Designing a nanobody for an acidic patch on an exoribonuclease

How does a protein grip a surface crowded with negative charge? The target, a 3'-5' exoribonuclease from Bacteria candidate phyla, offers a site where glutamates on a helix and a neighboring strand mingle with hydrophobic side chains. Covering those carboxylates strips away water, a cost that a binder has to repay. Every effect on binding described here comes from a calculated interface score rather than an experiment, and the structures are computed too.

The target sequence is: MTFKPFTDNIIFYDTEFSSLDPYKGEIISIGAVKMNGEEFYCELEFDGEYSDWVKENLLYTLTAPKVSRAEAQELLLEFVGPNKPYMLAYVNQFDTIYTHKLFGGREVDRSPFYWLPLDFASVLVGLGYNPEVFKADDYTKLAKELGVPIKTGHTHNALDDAKFLREIYLALITKR

The starting nanobody is: EVQLVESGGGLVQAGGSLRLSCVASGITDGKGSMAWYRQPPGNERDWVATINYVSISYADSVKGRFTVSRDNAKNTLYLQMNSLEPEDTATYYCWDYRQRIWGQGTLVTVSS

Co-folded model of the target and the binder:
């Protein structure tokens, strides 16, 4: 149930976005946490259409002052720095695609992250967990098995989710 | 050529307070993120707090006791440290995310 990581150059990452349609959807919030626990959070202005689900279930949770998309790029570049860390996210394909779109979408090197994403759902599969039970409260069960404290918070923004992902990840690795 | 200079460190009794300052020399636009880190004796440098123009974040170990703020007119970053504990003993550094530079550090010693 544990493994030795090949690198510490990882940022735990989670986003909320306006829709699951990859042509229309864009990031509307970003949560990120470095291996050392350093945190990042921002909410982004977006002028496009939200899916009905997002309007009904997500927008009311986005209560922080919003930044322009250019400002979000600058802040995230500052936070991530020049060392091209791996982005680690649950079901990473959405986080990677929408982050790439935020940075212009044409050149891989415009993103501050290394081009090879780390998908946490696939890490769980490799360790013998069924990632689908993860959505049915088994994340909480996994946290209990690993001795990871369970937050009792009512609202989980992207930063809260990234922090929790980091805690689970740290419990799954062996120290080097 | 931007330089960061911390000050305000010293010896304080447990339960006491200190206010640290970090003055940036050189031209800044006041929008870049800045942070406080600390290095306890014999240990690695730990993140303490980050401020930018939209948000502030704190390490869990200092939440509720430390407050970061900035005065852009003076190019100065502050750390107000209350309810100090011996575990807060460290050299405190400021960090500028855009310039990717450290200050020289200021020593805080908290005696029991």
């Amino acid at each position: 149930m544990t493994f030795k990581p090949f690198t510490d150059n990882i940022i735990f990452y989670d986003t909320e976005f306006s829709s699951l349609d990859p042509y229309k959807g864009e990031i509307i919030s970003i949560g990120a946490v470095k291996m050392n626990g350093e945190e990042f959070y921002c909410e982004l202005e977006f002028d496009g259409e939200y899916s009905d689900w997002v309007k009904e279930n997500l927008l009311y949770t986005l209560t922080a002052p919003k930044v322009s998309r250019a400002e979000a790029q600058e802040l995230l570049l500052e936070f991530v720095g020049p060392n091209k860390p791996y982005m680690l996210a649950y079901v990473n394909q959405f986080d990677t695609i929408y982050t790439h779109k935020l940075f212009g979408g044409r050149e891989v090197d415009r993103s501050p992250f290394y081009w090879l994403p780390l998908d946490f759902a696939s890490v769980l599969v490799g360790l013998g967990y069924n990632p689908e039970v993860f959505k049915a409260d088994d994340y909480t069960k996994l946290a209990k098995e690993l001795g990871v404290p369970i937050k009792t918070g009512h609202t989980h923004n992207a930063l809260d989710d990234a922090k929790f992902l980091r805690e689970i990840y740290l419990a799954l690795i062996t120290k080097r | 050529e931007v330089q960061l200079v911390e000050s305000g460190g010293g010896l304080v009794q447990a339960g006491g307070s200190l206010r640290l300052s970090c003055v940036a020399s050189g031209i800044t636009d006041g929008k870049g993120s800045m942070a406080w880190y600390r290095q306890p004796p014999g240990n690695e440098r730990d993140w303490v707090a980050t401020i930018n123009y939209v948000s502030i974040s704190y390490a869990d170990s200092v939440k509720g006791r430390f407050t970061v703020s900035r005065d852009n007119a003076k190019n100065t970053l502050y750390l107000q440290m209350n309810s100090l504990e011996p575990e807060d003993t460290a050299t405190y550094y400021c960090w500028d995310y855009r310039q990717r530079i450290w200050g020289q550090g200021t020593l805080v010693t908290v005696s029991s």

Residues are numbered sequentially along each chain, not by an antibody convention. Each design mutates the best one so far, called the parent.

What happens with threonine in place of the binder's Ser33 and glycine in place of its Arg100? Ser33, in CDR1, hydrogen bonds to the target's Glu78, while Arg100, in CDR3, bonds to that glutamate's backbone and rests against the target's Pro82. Predicted affinity is far lower. The design has no reliable pose, and the loss cannot be assigned to either mutation alone. The parent stays.

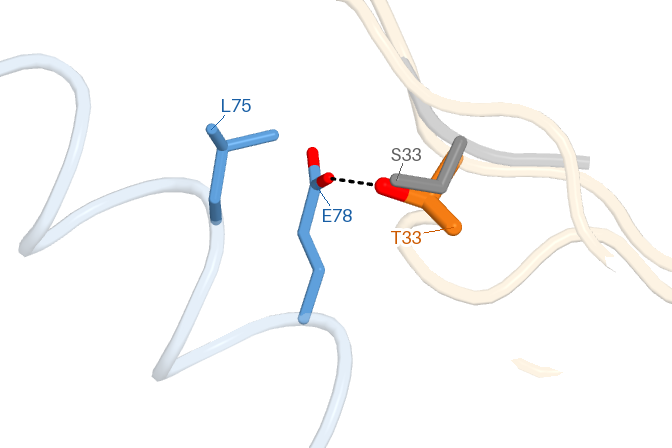
Threonine in place of Ser33 near the target's Leu75 and Glu78, with the old side chain gray, the new one orange and target residues blue. Only one of the repeated predictions is pictured each time, with dashes for its possible hydrogen bonds; the discussion ignores those that don't recur across predictions.

How does tryptophan fare in place of the binder's Tyr97? This CDR3 tyrosine hydrogen bonds to the target's Glu38 and lies against Glu38, Glu78 and Phe79. Computed binding goes down sharply, and the mutation is dropped. No dependable pose emerges, but the larger ring may fit poorly, and it lacks the hydroxyl.

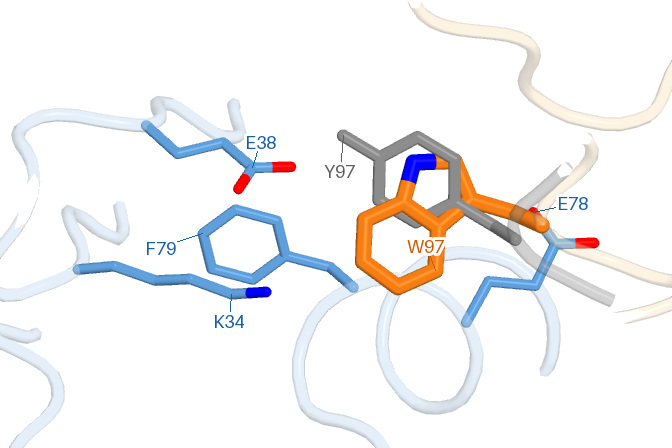
Tryptophan in place of Tyr97, with the target's Glu38, Glu78 and Phe79.

What about glutamine in place of Tyr97, together with asparagine in place of Ser57, a CDR2 residue that only grazes the target's Glu39? The pair is far inferior by the score and is set aside. The binder's placement is uncertain. Glutamine can hydrogen bond but has no ring, which may matter, though the two effects cannot be separated.

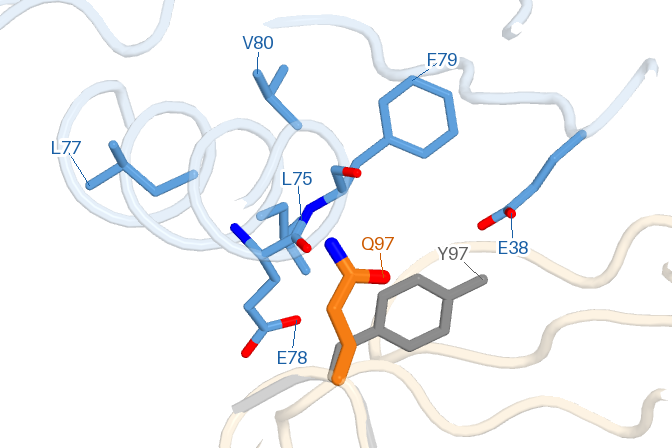
Glutamine in place of Tyr97, laid onto the parent's pose near the target's Glu38, Glu78 and Phe79.

How would lysine do in place of Tyr97, whose ring touches the target's Glu38 and Glu78? It is predicted to weaken binding greatly, so tyrosine remains. Again no pose can be trusted. A complementary charge apparently cannot replace the shape and hydrogen bonding of tyrosine.

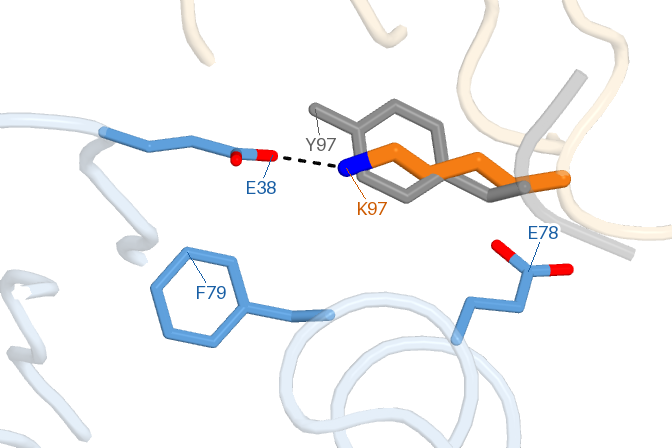
Lysine in place of Tyr97, with the target's Glu38, Glu78 and Phe79.

And phenylalanine in place of Tyr97, keeping the ring while removing the hydroxyl? This design is expected to be a much weaker binder and is discarded. Although it yields no convincing pose, so small a change suggests that the hydrogen bond to the target's Glu38 is important.

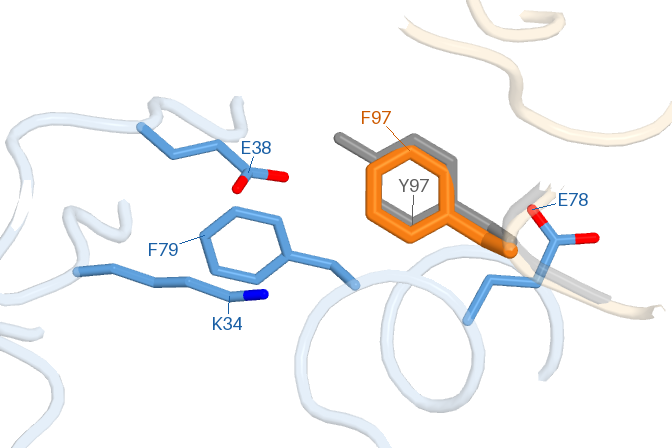
Phenylalanine in place of Tyr97, laid onto the parent's pose beside the target's Glu38, Glu78 and Phe79.

What follows from glutamine in place of the binder's Ser33, which hydrogen bonds to the target's Glu78? Predicted affinity is higher, and this design becomes the parent. Gln33 still bonds to Glu78, and it also lies against the target's Leu75 and bonds to its backbone. The longer side chain probably helps by reaching more of the helix with a polar tip.

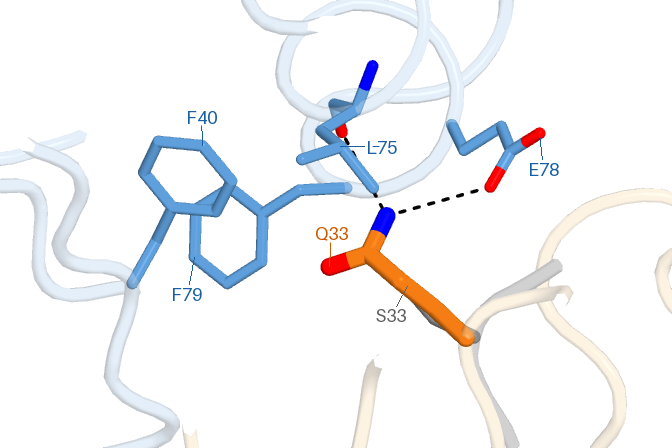
Glutamine in place of Ser33, among the target's Phe40, Leu75, Glu78 and Phe79.

What if the binder takes aspartate in place of Tyr53 and lysine in place of Arg98? Tyr53, in CDR2, hydrogen bonds to the target's Glu71 and touches Glu71 and Leu75, while Arg98, in CDR3, forms salt bridges with Glu74 and Glu78. Computed binding is about the same, and the parent is retained. Asp53 puts a like charge near Glu71, Lys98 merely leans on Glu78, and the binder's Val54 gains contact with the target's Pro65. These contacts do not readily explain the unchanged result.

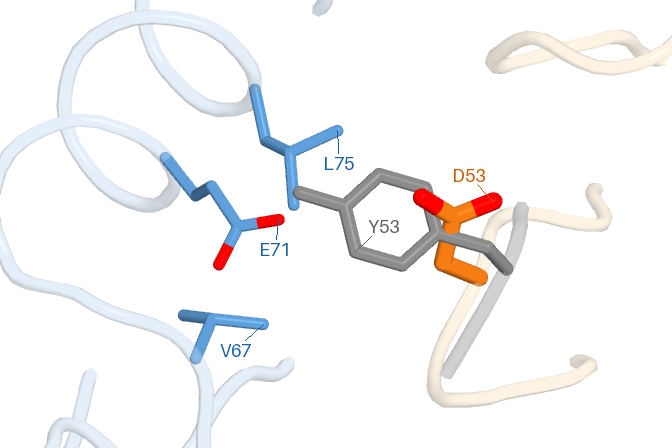
Aspartate in place of Tyr53, near the target's Val67, Glu71 and Leu75.

How does asparagine perform in place of the binder's Arg100, which reaches the target's Glu78 backbone and Pro82? By the score it is far inferior, so arginine stays. Asn100 loses the hydrogen bond and hardly brushes Pro82. Its shorter reach and lack of positive charge are plausible causes.

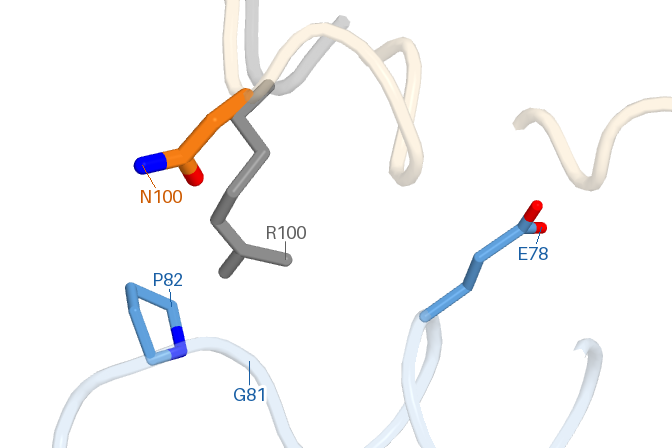
Asparagine in place of Arg100, with the target's Glu78, Gly81 and Pro82.

What does aspartate do in place of Asn52, a CDR2 residue resting on the target's Leu75? Predicted affinity falls steeply, and the mutation is rejected. The pose is unresolved, but the two residues are nearly the same shape, which points to the cost of placing a negative charge against leucine on an acidic surface.

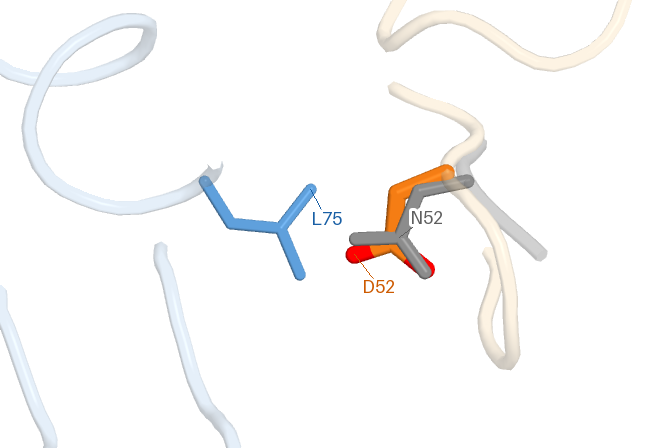
Aspartate in place of Asn52, beside the target's Leu75.

What about leucine in place of the binder's Ser57, with its faint contact to the target's Glu39? The mutation is predicted to strengthen binding and joins Gln33 in the parent. Leu57 nestles against the target's Glu39, Phe40 and Leu159, and the binder's Val54 picks up Pro65. Leucine likely covers hydrophobic surface that serine leaves open.

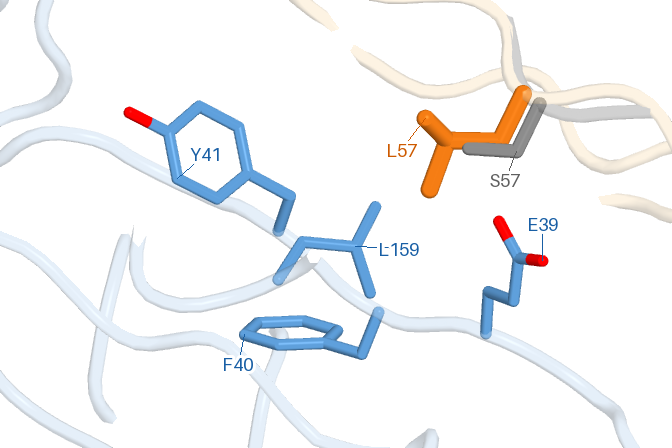
Leucine in place of Ser57, with the target's Glu39, Phe40, Tyr41 and Leu159.

How does tyrosine compare in place of Arg100, the binder's link to the target's Glu78 backbone and Pro82? Computed binding goes down, and the parent stands. Tyr100 keeps the Pro82 contact but not the hydrogen bond, and the binder's Val54 loses Pro65. Covering the proline seems insufficient without arginine's charged, hydrogen-bonding end.

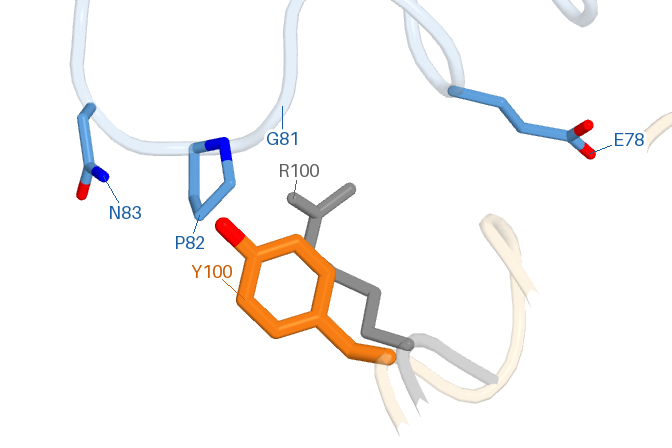
Tyrosine in place of Arg100, near the target's Glu78, Gly81 and Pro82.

What comes of valine in place of Tyr53 and serine in place of Tyr97? In this parent, Tyr53 lies against the target's Glu71 and Leu75, and Tyr97 still spans Glu38, Glu78 and Phe79. A much weaker binder is expected, and neither mutation is kept. Val53 scarcely reaches Leu75, Ser97 touches only Glu78, and the binder's Gln33 trades its side-chain bond to Glu78 for one involving backbone. The result fits the earlier losses at position 97, although valine may contribute.

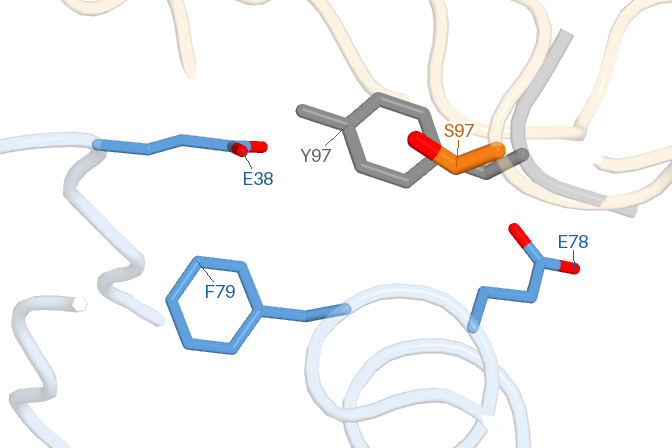
Serine in place of Tyr97, with the target's Glu38, Glu78 and Phe79.

What does glycine in place of Arg100 do on its own, at the position touching the target's Glu78 and Pro82? Predicted affinity is lower, so Arg100 is retained. Gly100 makes no lasting contact with the target. Like asparagine and tyrosine, it lacks the long, positive side chain that seems to suit this spot.

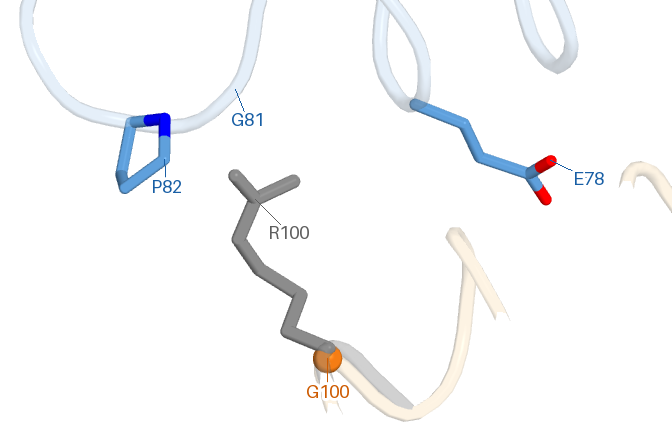
Glycine in place of Arg100, near the target's Glu78, Gly81 and Pro82.

With Leu57 present, what happens with serine back in place of the binder's Gln33, which engages the target's Leu75 and Glu78? Computed binding drops a long way, and glutamine stays. Ser33 now has no stable contact, and the binder's Val54 loses Pro65. This supports the inference that reach matters at position 33.

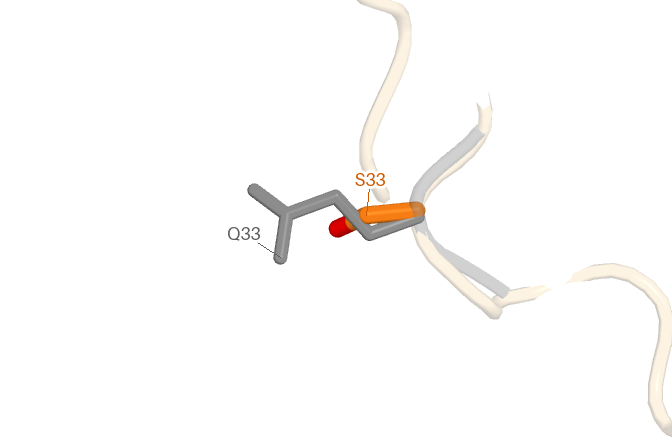
Serine in place of Gln33, with the parent laid onto the new pose and no target residue near enough to draw.

What about arginine in place of Tyr53 with lysine in place of Arg98? The binder's tyrosine rests on the target's Glu71 and Leu75, and its arginine pairs with Glu74 and Glu78. This design is superior by the score, and both mutations are kept. Arg53 forms a salt bridge with Glu71, while Lys98 only skims Glu74 and Glu78. The new charge pair is a plausible reason, since the earlier aspartate and lysine combination made little difference, but that design had another parent and neither mutation is tested alone.

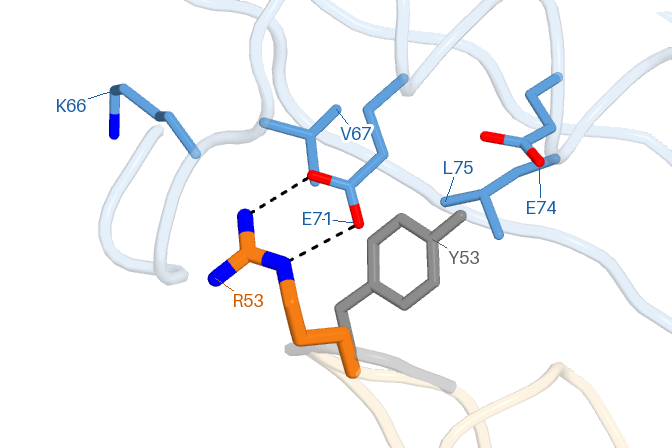
Arginine in place of Tyr53, with the target's Val67, Glu71, Glu74 and Leu75.

That design, carrying Gln33, Arg53, Leu57 and Lys98, is the best overall. Its modelled interface is confident, and its predicted affinity is far higher than at the start.

Its sequence is: EVQLVESGGGLVQAGGSLRLSCVASGITDGKGQMAWYRQPPGNERDWVATINRVSILYADSVKGRFTVSRDNAKNTLYLQMNSLEPEDTATYYCWDYKQRIWGQGTLVTVSS

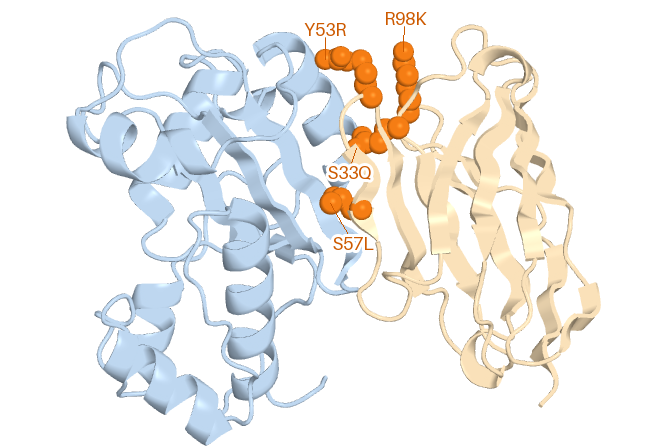
The whole complex, with the target pale blue, the binder pale orange and side chains that differ from the start as orange spheres.

So what does this target want? The predictions favor tyrosine at binder position 97, with its hydroxyl on the target's Glu38 and its ring against Glu78 and Phe79. They favor glutamine at 33 to reach Leu75 and Glu78, leucine at 57 to cover Phe40 and Leu159, and a neutral asparagine at 52 against Leu75. Arginine is preferred at 100, by Pro82, although its backbone hydrogen bond is absent from the final model. Arginine at 53, facing Glu71, is favored at least alongside lysine at 98, where salt bridges appear dispensable. The binder's framework Tyr37 and Trp47 also contact the target's Glu38, but go untested. The predictions argue against replacing Tyr97 or Arg100, shortening Gln33, or putting a negative charge at 52.